# Redesigning a nanobody against a bacterial carrier domain-containing protein

Our target was a bacterial carrier domain-containing protein.

Target sequence: MTNFEKIALLEEMMELGEGSLSEETVLADIEEWDSMAALSLIFLMSENFGKELKGPQIRKLKTIKDIIDIMV

Starting nanobody: EVQLVESGGGLVQPGGSLRLSCAASDYTFGIRIMGWYRQAPGKGREFVAAISSSGITYYADSVKGRFTISRDNSKNTVYLQMNSLRAEDTAVYYCAAIPYGGSWKWYWGQGTQVTVSS

All the structures, and whether binding rose or fell, were predicted by computer and never checked by experiment.

## Around the target's Phe43 and Glu47

We began with two swaps in the binder, R32Y and Y58P, numbered sequentially along the chain. Arg32 in CDR1 had formed a salt bridge with the target's Glu47, while Tyr58 in CDR2 lay against its Ile42 and Phe43.

The variant was expected to be a stronger binder and became our template, the design on which further swaps were made. Tyr32 touched Glu47 without the salt bridge, Pro58 kept both hydrophobic partners, and the binder's Ser54 gained a hydrogen bond to Glu47. Contacts shifted in CDR3 too, so the benefit may have come from a broader resettling.

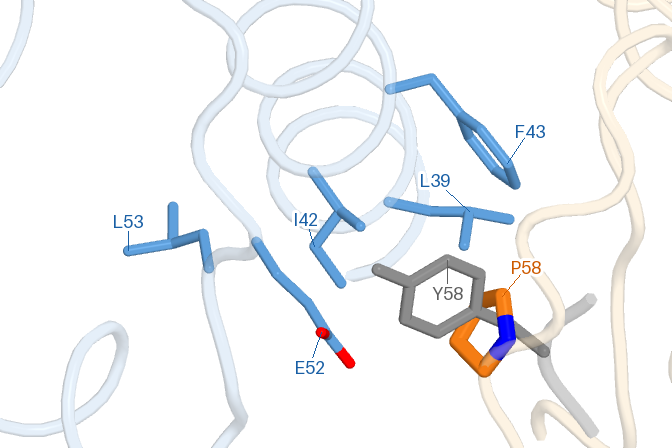
Y58P beside the target's Ile42 and Phe43, with the old side chain gray, the new one orange and target residues blue. Here and below, any dashes link polar atoms that lie close in one sampled model; the text goes by what most predictions agree on, which may be fewer bonds.

The second trial paired S52D with P58F. Both old residues touched the target's Phe43, and Pro58 also reached Ile42. This design was inferior by the score, so the template stayed. No reliable pose emerged, though a charged aspartate might sit poorly against a nonpolar ring.

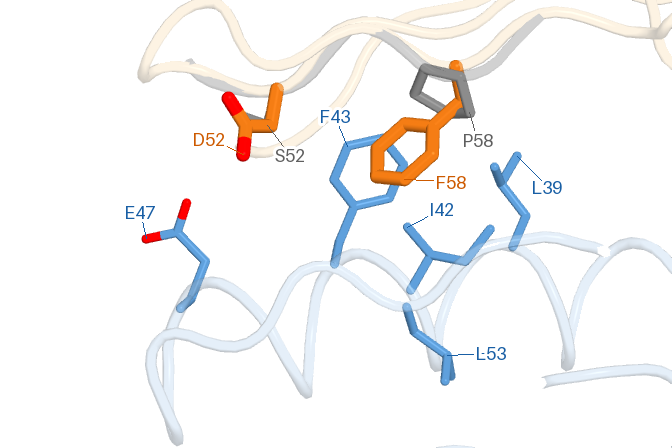
P58F and S52D, laid onto the template's pose, near the target's Ile42, Phe43 and Glu47.

Next came Y32R and S52N, where Tyr32 rested on the target's Glu47 and Ser52 on its Phe43. The pair proved superior by the score, and both swaps were carried forward. Arg32 recovered its salt bridge, Asn52 stayed against Phe43, and the binder's Trp104 regained contact with that ring, although Ser54 lost its hydrogen bond. Restoring the charge pair plausibly helped, but we could not separate its effect from the asparagine's.

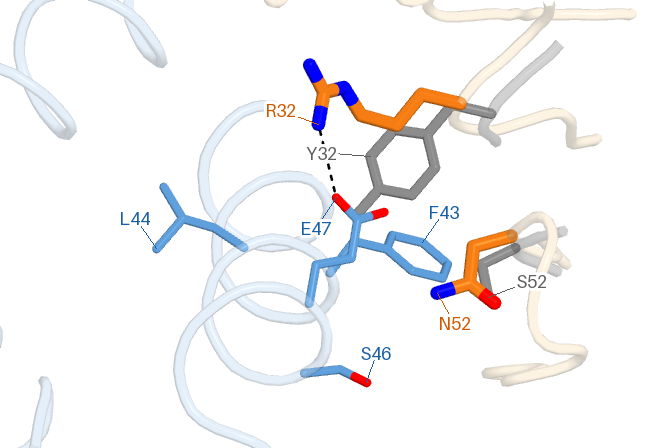
Y32R and S52N with the target's Phe43 and Glu47.

In the fourth trial, I33L and I56N replaced two isoleucines that both leaned on the target's Phe43. The result was expected to be a far weaker binder, and it could not be placed with confidence. Leucine branches differently from isoleucine and asparagine is polar, so either might have spoiled the hydrophobic fit around the ring.

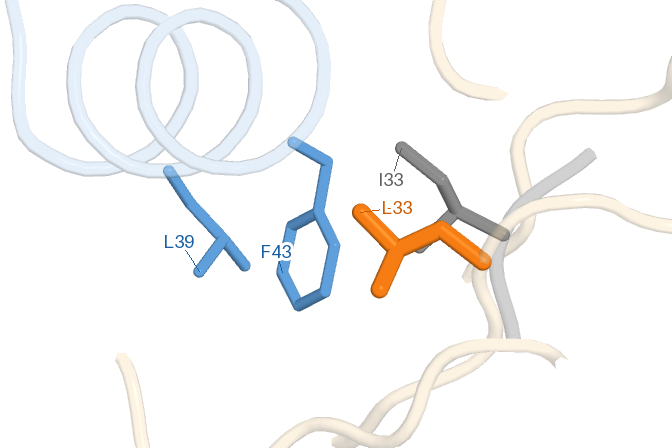
I33L next to the target's Leu39 and Phe43.

What about I51P with W104G? Ile51 only grazed the target's Phe43, whereas Trp104 in CDR3 spread across Glu12, Met13, Ser40, Phe43 and Leu44. By the score, this variant was far inferior, and its pose was uncertain. Glycine removed a broad aromatic surface, and proline may have distorted the strand leading into CDR2.

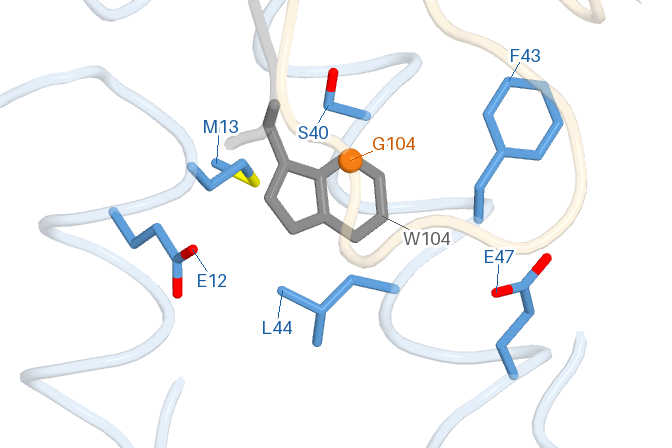
W104G among the target's Glu12, Met13, Ser40, Phe43 and Leu44.

## The target's glutamates and the rim around Phe43

Trial six stayed within CDR3, with G102P and K105L. Gly102 had scarcely reached the target's Glu12, and Lys105 lay along its Glu15. The expectation was a weaker binder. Pro102 remained marginal at Glu12, and Leu105 only brushed Glu15. Losing a positive charge beside an acidic patch may have mattered, as may stiffening the loop.

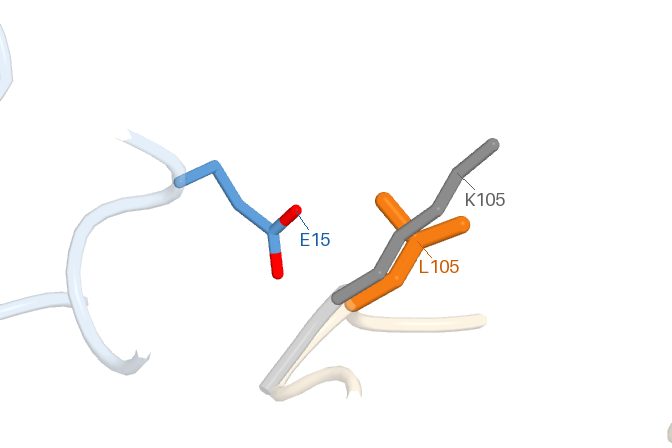
K105L beside the target's Glu15.

Then R32N and I33V changed CDR1, where Arg32 bridged to the target's Glu47 and Ile33 pressed on its Phe43. This combination came out far inferior by the score. Val33 still met the ring, but Asn32 hardly reached Glu47, and the binder's Trp104 traded Glu12 and Ser40 for Glu47. The first trial had also lost the salt bridge and still improved, so that loss alone seemed an incomplete explanation. Shortening both side chains perhaps loosened the fit.

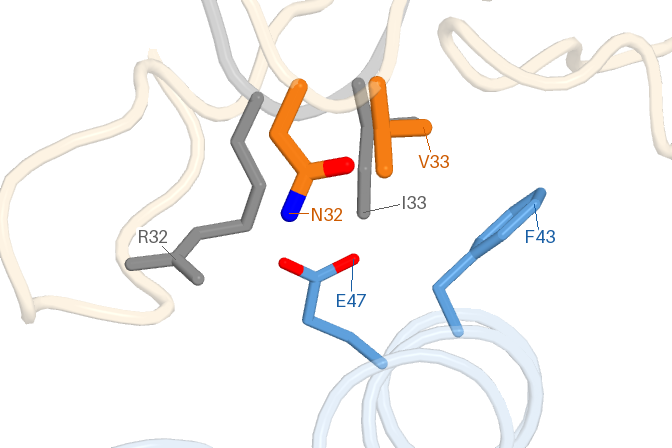
R32N and I33V facing the target's Phe43 and Glu47.

The eighth trial combined N52E, at a contact with the target's Phe43, and W104N, at the tryptophan that stretched from its Glu12 to Leu44. The product was expected to be a much weaker binder. We had no trustworthy pose, but asparagine probably could not cover the tryptophan's footprint, and glutamate brought negative charge toward an already acidic surface.

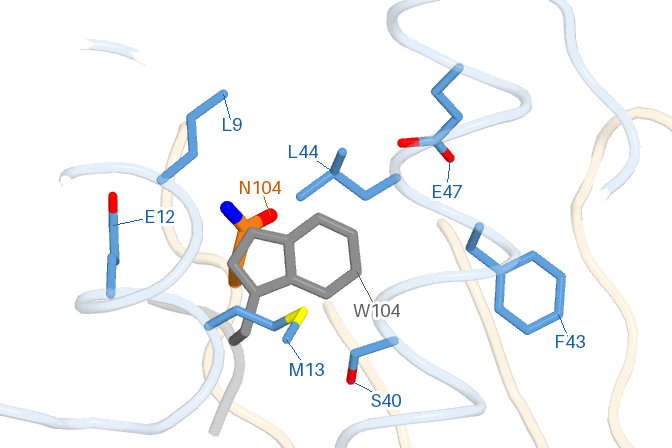
W104N with the target's Glu12, Met13, Phe43 and Leu44.

With N52S and P58E, two neighbours of the target's Phe43 changed together. The design was far inferior by the score and had no dependable pose. Serine had already been tolerated at position 52, so suspicion fell mainly on Glu58, a charge introduced at a hydrophobic contact.

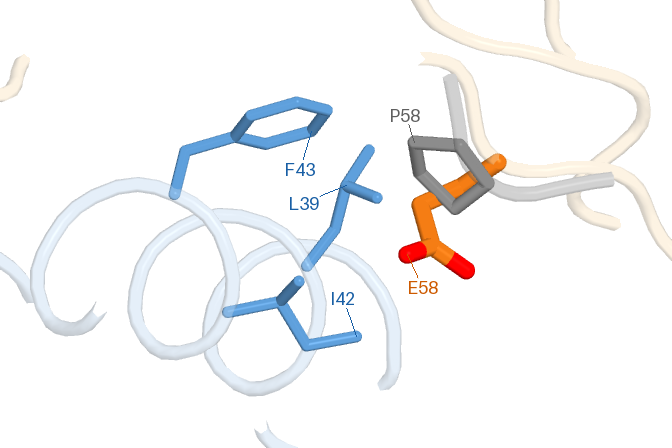
P58E near the target's Leu39, Ile42 and Phe43.

Still working from the third trial's template, we came to I56V and S103K. Ile56 sat against the target's Phe43, while Ser103 only skimmed its Glu12 and Glu15. This variant was expected to be a far stronger binder, and it became the new template.

Val56 kept the ring contact. Lys103 lay against both glutamates and hydrogen-bonded to the backbone of the target's Leu16, while the binder's Trp104 gained a backbone-to-backbone hydrogen bond with Glu12. Arg32 fitted less closely against Glu47 but kept its salt bridge. A long, positive side chain seemed well suited to this acidic patch, although the valine may have contributed too.

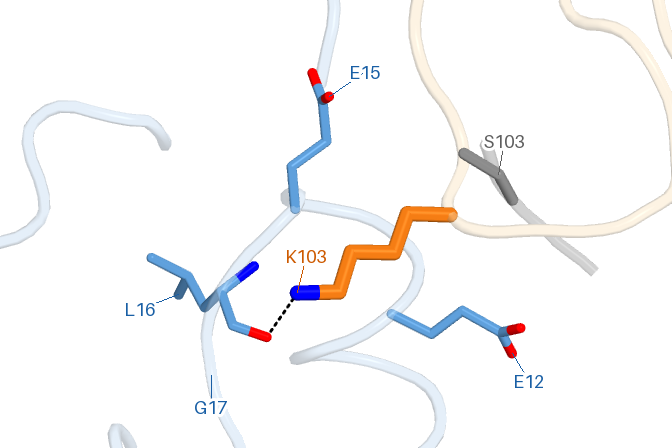
S103K alongside the target's Glu12, Glu15 and Leu16.

## The base of CDR2 and its neighbouring loops

Trial eleven brought A50K and K103R. Ala50 nestled against the target's Leu39 and Phe43, and Lys103 held the contacts we just saw at Glu12, Glu15 and Leu16. By the score the pair was far inferior, with no convincing pose. Arginine preserved the charge at 103, which made a long, charged lysine in alanine's hydrophobic niche the likelier problem.

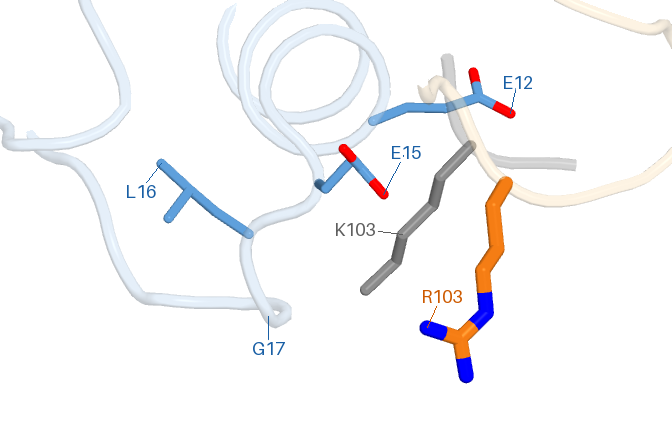
K103R, laid onto the template's pose, near the target's Glu12, Glu15 and Leu16.

The same two residues, with the same partners, were then swapped by A50V and K103H. A much weaker binder was expected. Val50 touched the target's Phe43 but lost Leu39. His103 hydrogen-bonded to Glu12 but gave up Glu15 and Leu16, and the binder's Trp104 no longer rested on Glu12 or Ser40. Histidine, shorter and mostly neutral, probably replaced lysine poorly, and even valine may have crowded position 50.

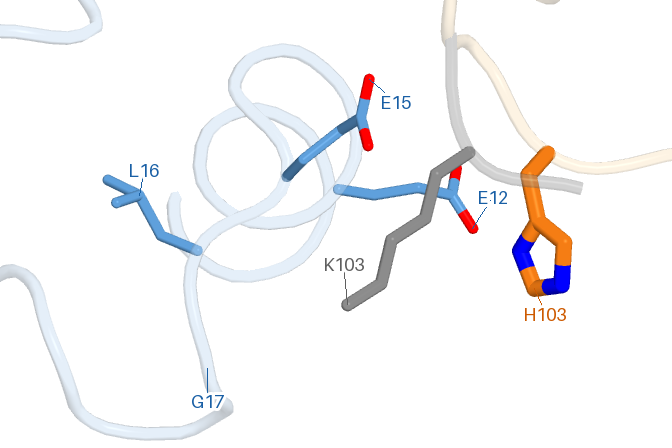
K103H with the target's Glu12, Glu15 and Leu16.

A50M and W104L followed, replacing the alanine on the target's Leu39 and Phe43 and the tryptophan spanning its Glu12, Met13, Ser40, Phe43 and Leu44. This design was far inferior by the score, and its placement was unresolved. Both new residues were hydrophobic, which suggested that size and shape mattered at one or both sites.

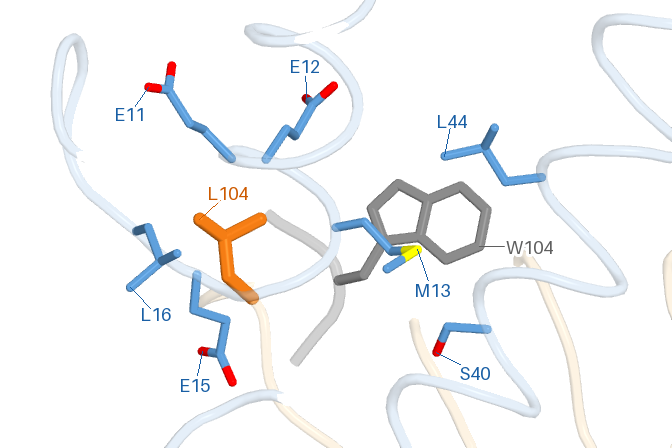
W104L, overlaid on the template's pose, among the target's Glu12, Met13, Ser40 and Leu44.

In trial fourteen, A50Q changed that alanine again, while G102S replaced the glycine at the fringe of the target's Glu12. The variant was expected to be a far weaker binder. Without a credible pose we could only infer a cause: glutamine may have been too large, or the loop may have needed glycine's flexibility.

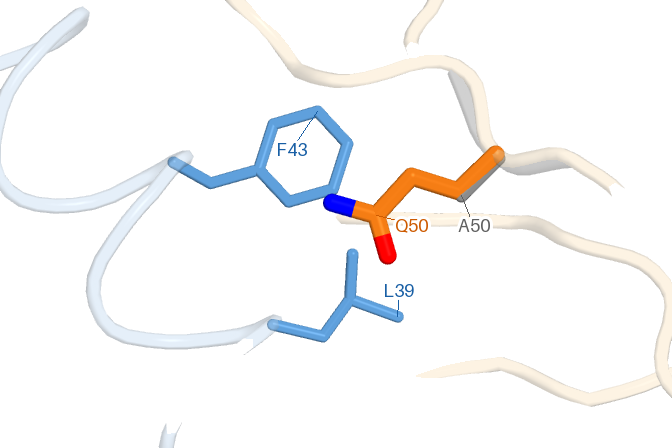
A50Q, laid onto the template's pose, beside the target's Leu39 and Phe43.

And I51V with G102Y? The old residues made only glancing contact, with the target's Phe43 and Glu12 respectively. The outcome was inferior by the score. Val51 remained peripheral, and Tyr102 found no steady partner. The binder's Lys103 gained a salt bridge to Glu12 but lost Glu15 and Leu16, and Trp104 lost its backbone hydrogen bond. Replacing glycine may have reshaped the loop at a cost that the new salt bridge did not repay.

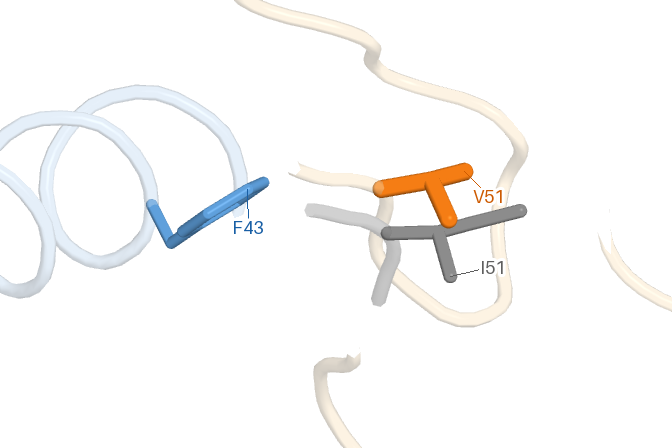
I51V near the target's Phe43.

Trial sixteen joined R32K, at the salt bridge to the target's Glu47, with A50K, at the contact with its Leu39 and Phe43. It was expected to give a much weaker binder, and no pose could be trusted. Lysine at 32 at least conserved the charge, so bulk and charge at 50 again seemed the more probable cause.

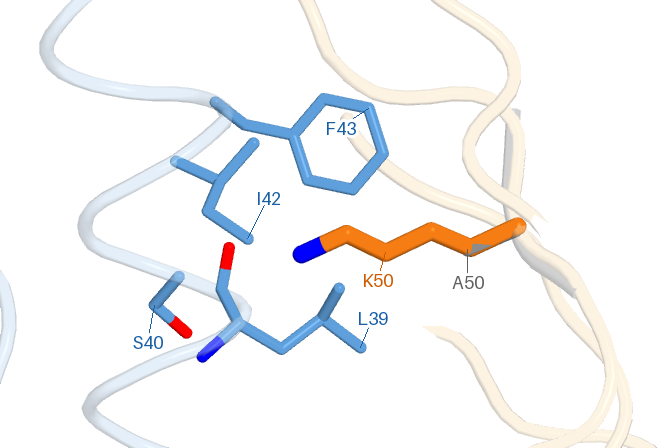
A50K, overlaid on the template's pose, with the target's Leu39 and Phe43.

## The whole interface

The best design was the template from trial ten, carrying S52N, I56V, Y58P and S103K. It was expected to be a far stronger binder than the starting nanobody.

Final sequence: EVQLVESGGGLVQPGGSLRLSCAASDYTFGIRIMGWYRQAPGKGREFVAAINSSGVTPYADSVKGRFTISRDNSKNTVYLQMNSLRAEDTAVYYCAAIPYGGKWKWYWGQGTQVTVSS

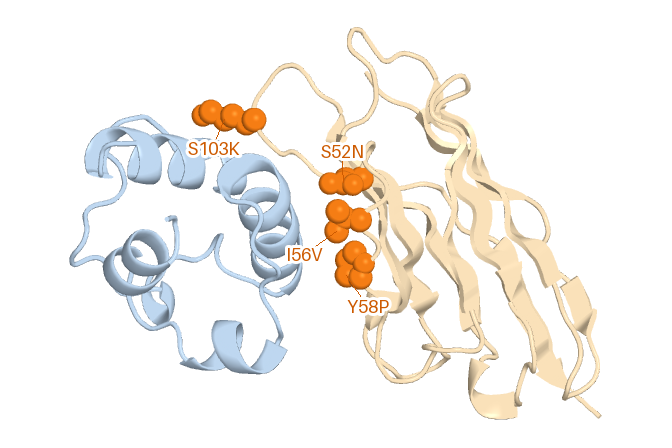
The final complex, with the target pale blue, the binder pale orange and side chains that differ from the start as orange spheres.

So what did this target want? The predictions favored a close, mostly nonpolar fit around its Phe43, supplied by the binder's Ile33, Ala50, Asn52, Val56 and Pro58. The binder's aromatic Tyr37, Phe47, Trp106 and Trp108 covered the target's Met36 and Leu39, though these were never swapped, and the broad ring of Trp104 reached from Met13 to Leu44.

At the acidic edges, they favored long, positive side chains: Arg32 at the target's Glu47, joined by a hydrogen bond from Asn52, and Lys103 and Lys105 at the patch formed by its Glu12 and Glu15.

They disfavored designs with a residue larger than alanine at 50, a smaller one than tryptophan at 104, an acid at 52 or 58, or a replacement for Ile33 or Gly102. Because the swaps always came in pairs, each of those preferences remained an inference.